Interviewer: The target is a bacterial transglutaminase-like domain-containing protein, with the sequence: MGVITMDNQPISATFFKEGRWLTEFVTPDAMEIQELYRELTKDYPDRVARIRVIHEWVSREIKYKPYIKARLWVEGQSSSNADVWLPPSITRRIKVGNCANTSFLLASLLRNELDPGEVHVVLGNLHNGKAGGHAWVQVKLEDQAYIVESTCPDLPALVQAAVATRYEPVHYFNDQTAYAIEGKTVLEPFSRVYSTFLKEYLNWAYINGGR

The starting minibinder is: LEELFENFVTDTDDNEAIKEFLMMFFEYIDQKGSLSREETLDFIIFFLSLFLDIEEDDIDKIEEEFDKITGDKERFTAEEILEILAKIMKKLKQ

Designer: All structures and binding effects here come from computation, not experiment.

Interviewer: What does p.Leu41Tyr, in the binder's third helix, do?

Designer: The modelled interface deteriorates. Tyrosine lies against target Arg71 just as leucine does, so the larger ring finds no new partner. Elsewhere, the second helix rearranges its contacts, and binder Gln31 loses a hydrogen bond to target Trp204. The starting design remains the template.

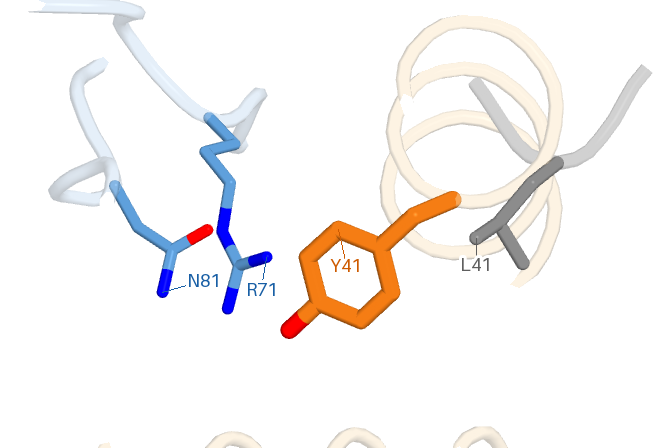
Binder swap p.Leu41Tyr near target Arg71 and Asn81, with the old side chain gray, the new one orange and target residues blue. Throughout, dashed lines are the polar contacts of just the one model drawn; only those that persist from model to model count as bonds in the text.

Interviewer: And p.Ser49Asp, in the same helix?

Designer: It comes out behind in the prediction. Binder Ser49 fits against target Ile68 and Lys69 and hydrogen-bonds to the Lys69 backbone. With aspartate, the binder cannot be placed reliably. A charged group that cannot donate a hydrogen bond may suit this spot poorly.

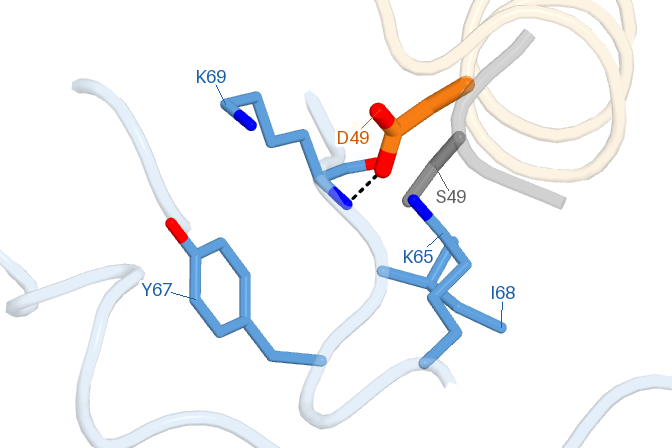
Swap p.Ser49Asp beside target Lys65, Tyr67, Ile68 and Lys69.

Interviewer: What about p.Asp14Gly + p.Lys32Glu + p.Ser49Asn, spanning a loop and the second and third helices?

Designer: That variant is far inferior by the score. In the template, binder Asp14 and Lys32 form salt bridges with target Lys63 and Glu200, respectively. Removing one charge, reversing the other and replacing the serine could each hurt, but the variant's docking is too uncertain to trace new contacts.

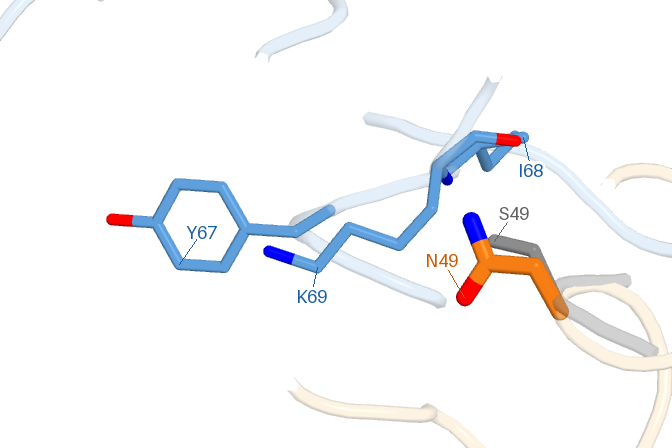
Swap p.Ser49Asn, with the variant laid onto the template's pose, near target Tyr67, Ile68 and Lys69.

Interviewer: How does p.Asp42Ala + p.Ile59Phe fare, in the third and fourth helices?

Designer: The modelled interface improves, and this becomes the template. Binder Ala42 still touches target Arg71 but gives up aspartate's salt bridge to it, along with a hydrogen bond to target Ser195 and contact with Phe197. Binder Phe59 reaches target Tyr67 and Lys69, where isoleucine has no consistent partner. The new aromatic packing may outweigh the lost polar bonds, though the whole binder shifts and neither swap is tested alone.

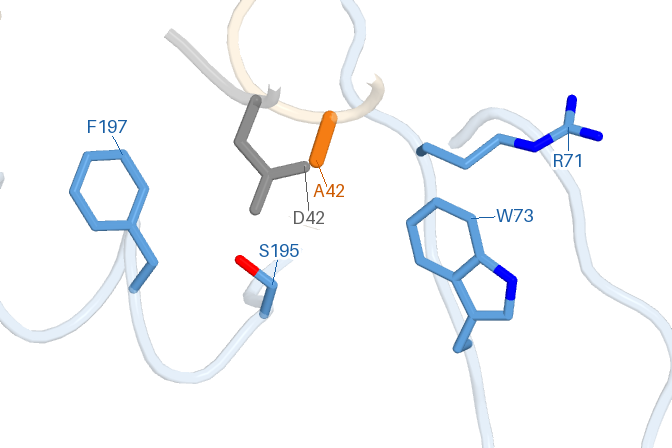
Swap p.Asp42Ala with target Arg71, Trp73, Ser195 and Phe197.

Interviewer: What happens with p.Tyr28Val + p.Leu52Tyr + p.Glu56Leu, in the second helix, a loop and the fourth helix?

Designer: It is predicted to diminish binding sharply. Binder Tyr28 rests against target Phe197, Glu200 and Tyr201 and hydrogen-bonds to Glu200, whereas valine only grazes Phe197. Binder Tyr52 lacks leucine's backbone hydrogen bond to target Lys65, while binder Leu56 keeps the contact with target Tyr67. Losing the ring at 28 is a plausible cause, but it isn't isolated.

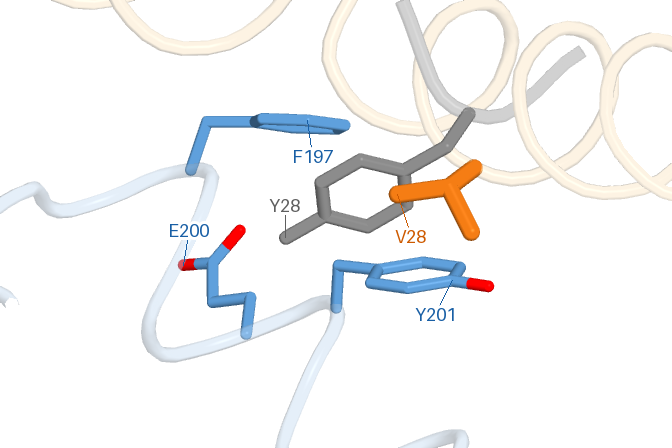
Swap p.Tyr28Val facing target Phe197, Glu200 and Tyr201.

Interviewer: And p.Ile18Val, in the second helix?

Designer: It comes out ahead in the prediction and is carried forward. Both side chains meet target Val96, and binder Met24 gains contact with target Gly209. The smaller residue may let the helix settle differently, but the contacts explain little.

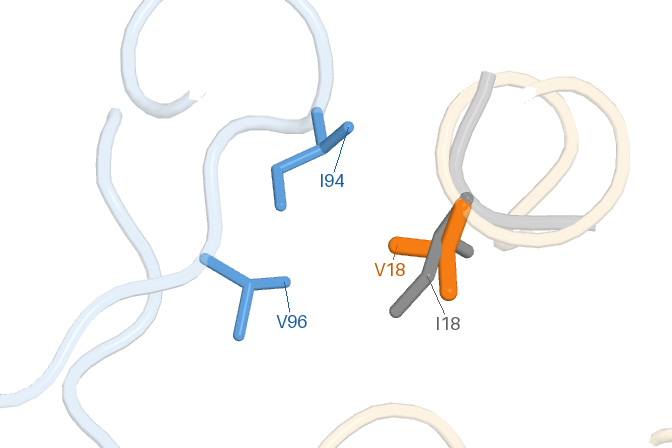
Swap p.Ile18Val near target Ile94 and Val96.

Interviewer: What does p.Met24Glu do, further along that helix?

Designer: The prediction is essentially level, so methionine stays. It lies across target Trp204, Ala205 and Gly209. Glutamate keeps only Trp204 but adds a salt bridge to target Arg93, apparently an even trade of packing for charge pairing.

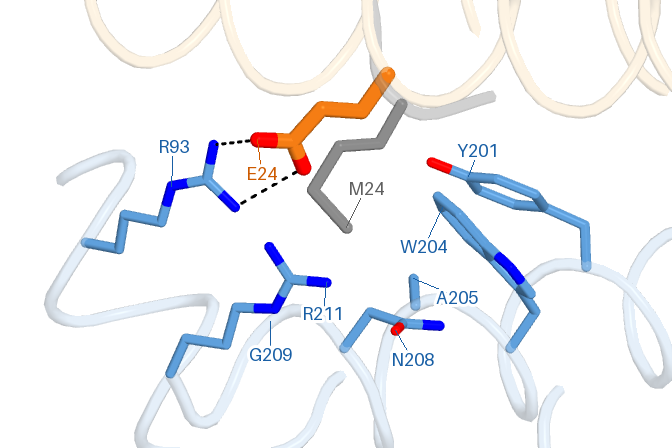
Swap p.Met24Glu among target residues including Arg93, Trp204, Ala205 and Gly209.

Interviewer: How about p.Phe51Gln + p.Asp53Tyr + p.Glu55Lys, at the end of the third helix and in the following loop?

Designer: This variant is inferior by the score. Binder Asp53 pairs with target Lys63 and Lys65, while tyrosine merely brushes target Tyr64 and Lys65. Binder position 51 stays marginal, and 55 loses a faint contact with target Tyr67. Stripping negative charge from a loop beside two lysines probably costs something.

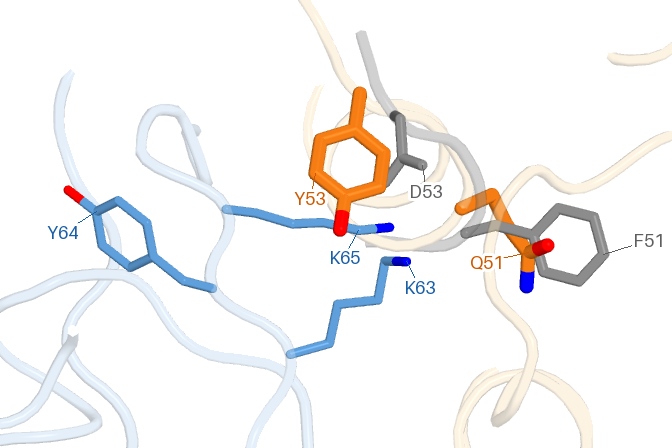
Swaps p.Phe51Gln + p.Asp53Tyr beside target Lys63, Tyr64 and Lys65.

Interviewer: And p.Ile29Val, in the second helix?

Designer: It falls behind in the prediction. Neither side chain holds a steady contact with the target. Binder Val18 loses target Val96 while binder Phe46 gains target Leu86, so the effect seems indirect and its cause is unclear.

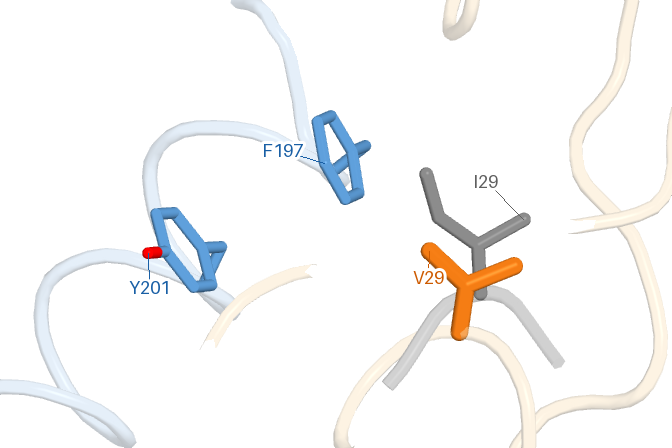
Swap p.Ile29Val with target Phe197 and Tyr201.

Interviewer: What comes of p.Phe43Tyr + p.Glu63Arg, in the third and fourth helices?

Designer: The modelled interface deteriorates badly, and no dependable arrangement emerges. In the template, binder Phe43 only skims target Phe197, while binder Glu63 forms a salt bridge with target Arg71. Putting one arginine opposite another could turn attraction into repulsion, although the added hydroxyl at 43 may contribute.

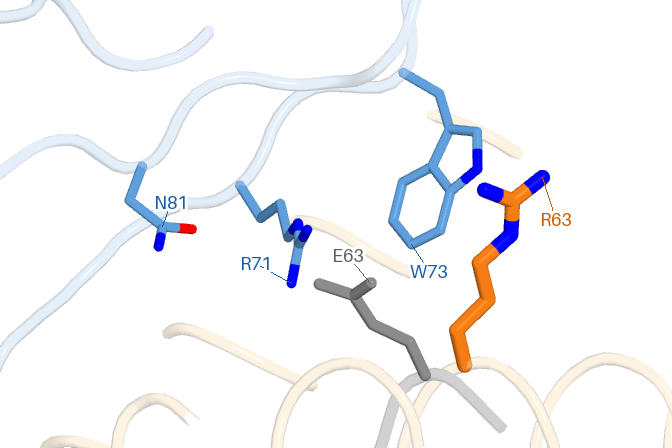
Swap p.Glu63Arg near target Arg71, Trp73 and Asn81.

Interviewer: And p.Leu50Tyr + p.Ile54Val, in the third helix and the loop after it?

Designer: The pair comes out far behind in the prediction, with its placement unresolved. Binder Leu50 nestles against target Ile94 and Val96, and its backbone hydrogen-bonds to target Lys65. Binder Ile54 hardly reaches target Tyr67. I suspect tyrosine is too bulky or polar for leucine's hydrophobic site.

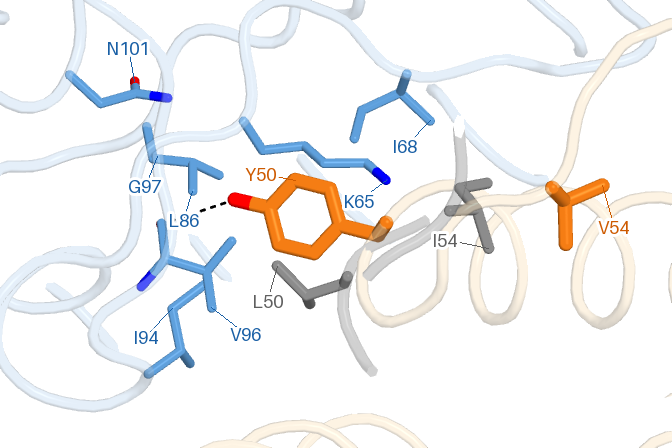
Swaps p.Leu50Tyr + p.Ile54Val with target residues including Lys65, Ile68, Ile94 and Val96.

Interviewer: What about p.Asp53Tyr + p.Phe59Tyr, in that loop and the fourth helix?

Designer: Predicted binding diminishes greatly. Binder position 53 again loses its salt bridges to target Lys63 and Lys65. Binder Tyr59 keeps target Lys69 but exchanges target Tyr67 for Asn81. Both variants carrying Tyr53 fall behind, which points toward keeping aspartate without proving it.

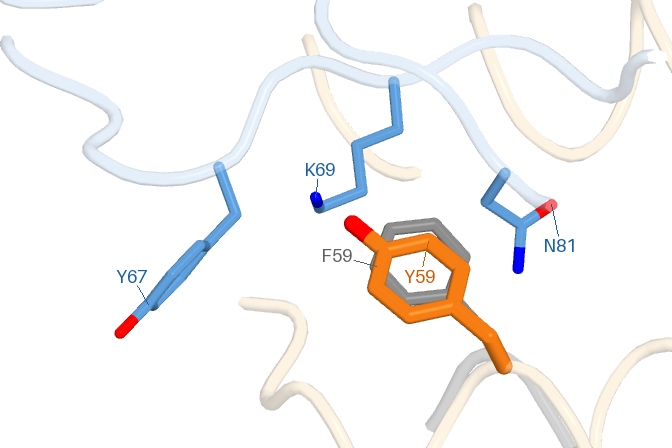
Swap p.Phe59Tyr beside target Tyr67, Lys69 and Asn81.

Interviewer: How does p.Ala17Asn + p.Ile45Ser + p.Ile54Val do, across the second helix, third helix and loop?

Designer: It is predicted to boost binding and becomes the template. Binder Asn17 keeps alanine's contact with target Ile94 and adds Arg93. Binder Ser45 retains target Ala70 and Arg71, drops Lys69, and hydrogen-bonds to the Arg71 backbone, which isoleucine's side chain cannot do. Binder Val54 stays peripheral. Binder Glu56 also gains a salt bridge to target Lys69 and a hydrogen bond to target Asn81, though a backbone bond between binder Phe46 and target Lys69 disappears. The new polar contacts may explain the gain, but the credit belongs to the set.

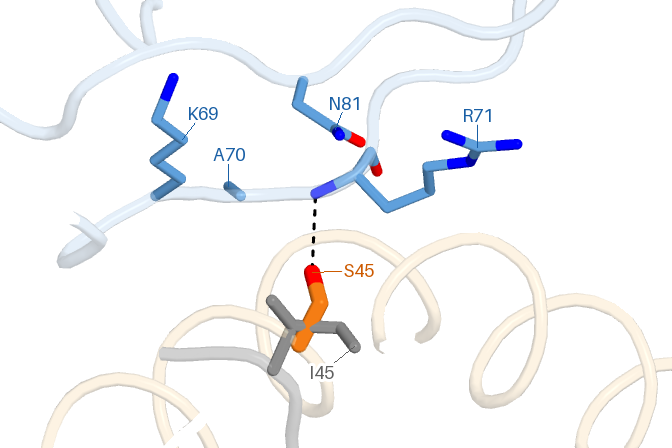
Swap p.Ile45Ser against target Lys69, Ala70, Arg71 and Asn81.

Interviewer: And p.Ala42Thr + p.Ser49Leu + p.Leu52Phe, in the third helix and loop?

Designer: By the score it is much inferior, and its binding geometry is uncertain. In the template, binder Ala42 makes only glancing contacts, and binder Leu52 holds target Lys65 through its backbone. Leucine at 49 adds bulk and removes the hydroxyl beside the target's Lys69 backbone. Every variant replacing Ser49 loses a reliable placement, suggesting that its small size and hydrogen bond matter.

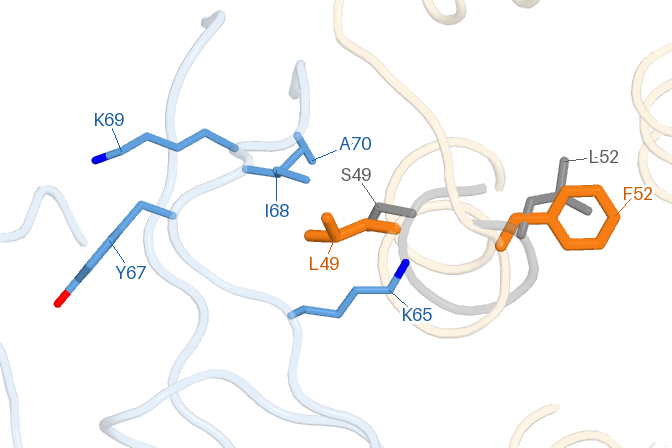
Swaps p.Ser49Leu + p.Leu52Phe near target Lys65, Tyr67, Ile68, Lys69 and Ala70.

Interviewer: What of p.Leu41Phe + p.Phe51Tyr + p.Phe59Pro, in the third and fourth helices?

Designer: The modelled interface deteriorates severely. Binder Phe59 now covers target Lys69, Arg71 and Asn81, whereas proline keeps only Arg71 and may distort the helix. Binder Phe41 adds target Trp73 to its Arg71 contact, and binder position 51 remains marginal. Proline is the likeliest culprit, though it isn't tested separately.

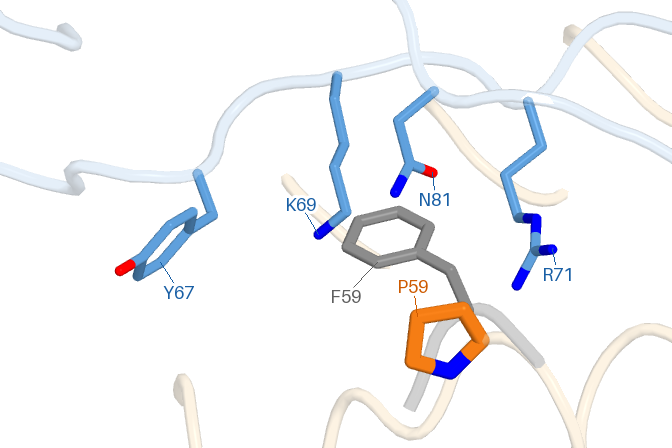
Swap p.Phe59Pro with target Tyr67, Lys69, Arg71 and Asn81.

Interviewer: And p.Val18Ala, in the second helix?

Designer: It roughly ties in the prediction, so the template stands. Binder Val18 by now only brushes target Ile94 and Val96, and alanine has no lasting contact. Small changes elsewhere, including a hydrogen bond from binder Asn17 to the target's Ile94 backbone, may offset what little is lost.

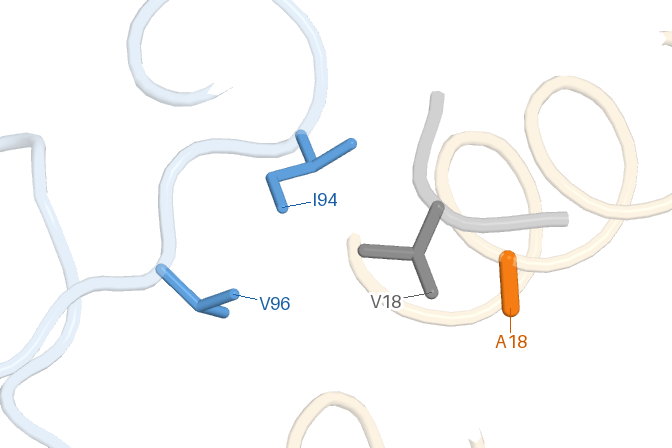
Swap p.Val18Ala near target Ile94 and Val96.

Interviewer: Which design is best overall?

Designer: The one carrying p.Ala17Asn + p.Ile18Val + p.Asp42Ala + p.Ile45Ser + p.Ile54Val + p.Ile59Phe. It comes out far ahead of the start in the prediction, with a confidently modelled interface.

Its sequence is: LEELFENFVTDTDDNENVKEFLMMFFEYIDQKGSLSREETLAFISFFLSLFLDVEEDDFDKIEEEFDKITGDKERFTAEEILEILAKIMKKLKQ

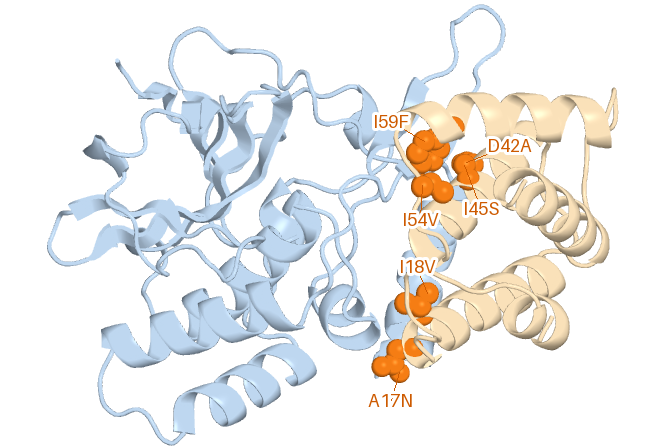
The whole final complex, with the target pale blue, the binder pale orange and side chains that differ from the start as orange spheres.

Interviewer: So what does this target want from a binder?

Designer: The predictions favor a largely hydrophobic second helix, with binder Phe21, Met24, Phe25 and Tyr28 covering the target surface around Ile94, Phe197, Tyr201 and Trp204. On the third helix, they favor small hydrogen-bond donors, Ser45 and Ser49, against the target backbone at Arg71 and Lys69, with nonpolar binder Phe46 and Leu50 beside target Ile68. On the fourth, Phe59 supplies an aromatic ring against target Lys69 and Arg71.

Acidic binder residues at 53, 56, 60 and 63 complement the target's lysines and Arg71, while binder Lys32 pairs with target Glu200. Binder position 18 tolerates alanine, and 24 tolerates glutamate.

The predictions argue against enlarging binder Ser49, shrinking Tyr28 or Ile29, putting tyrosine at 41, 50 or 53, reversing paired charges, or placing proline at 59. Many of those swaps appear only in combination, so their individual costs remain inferences.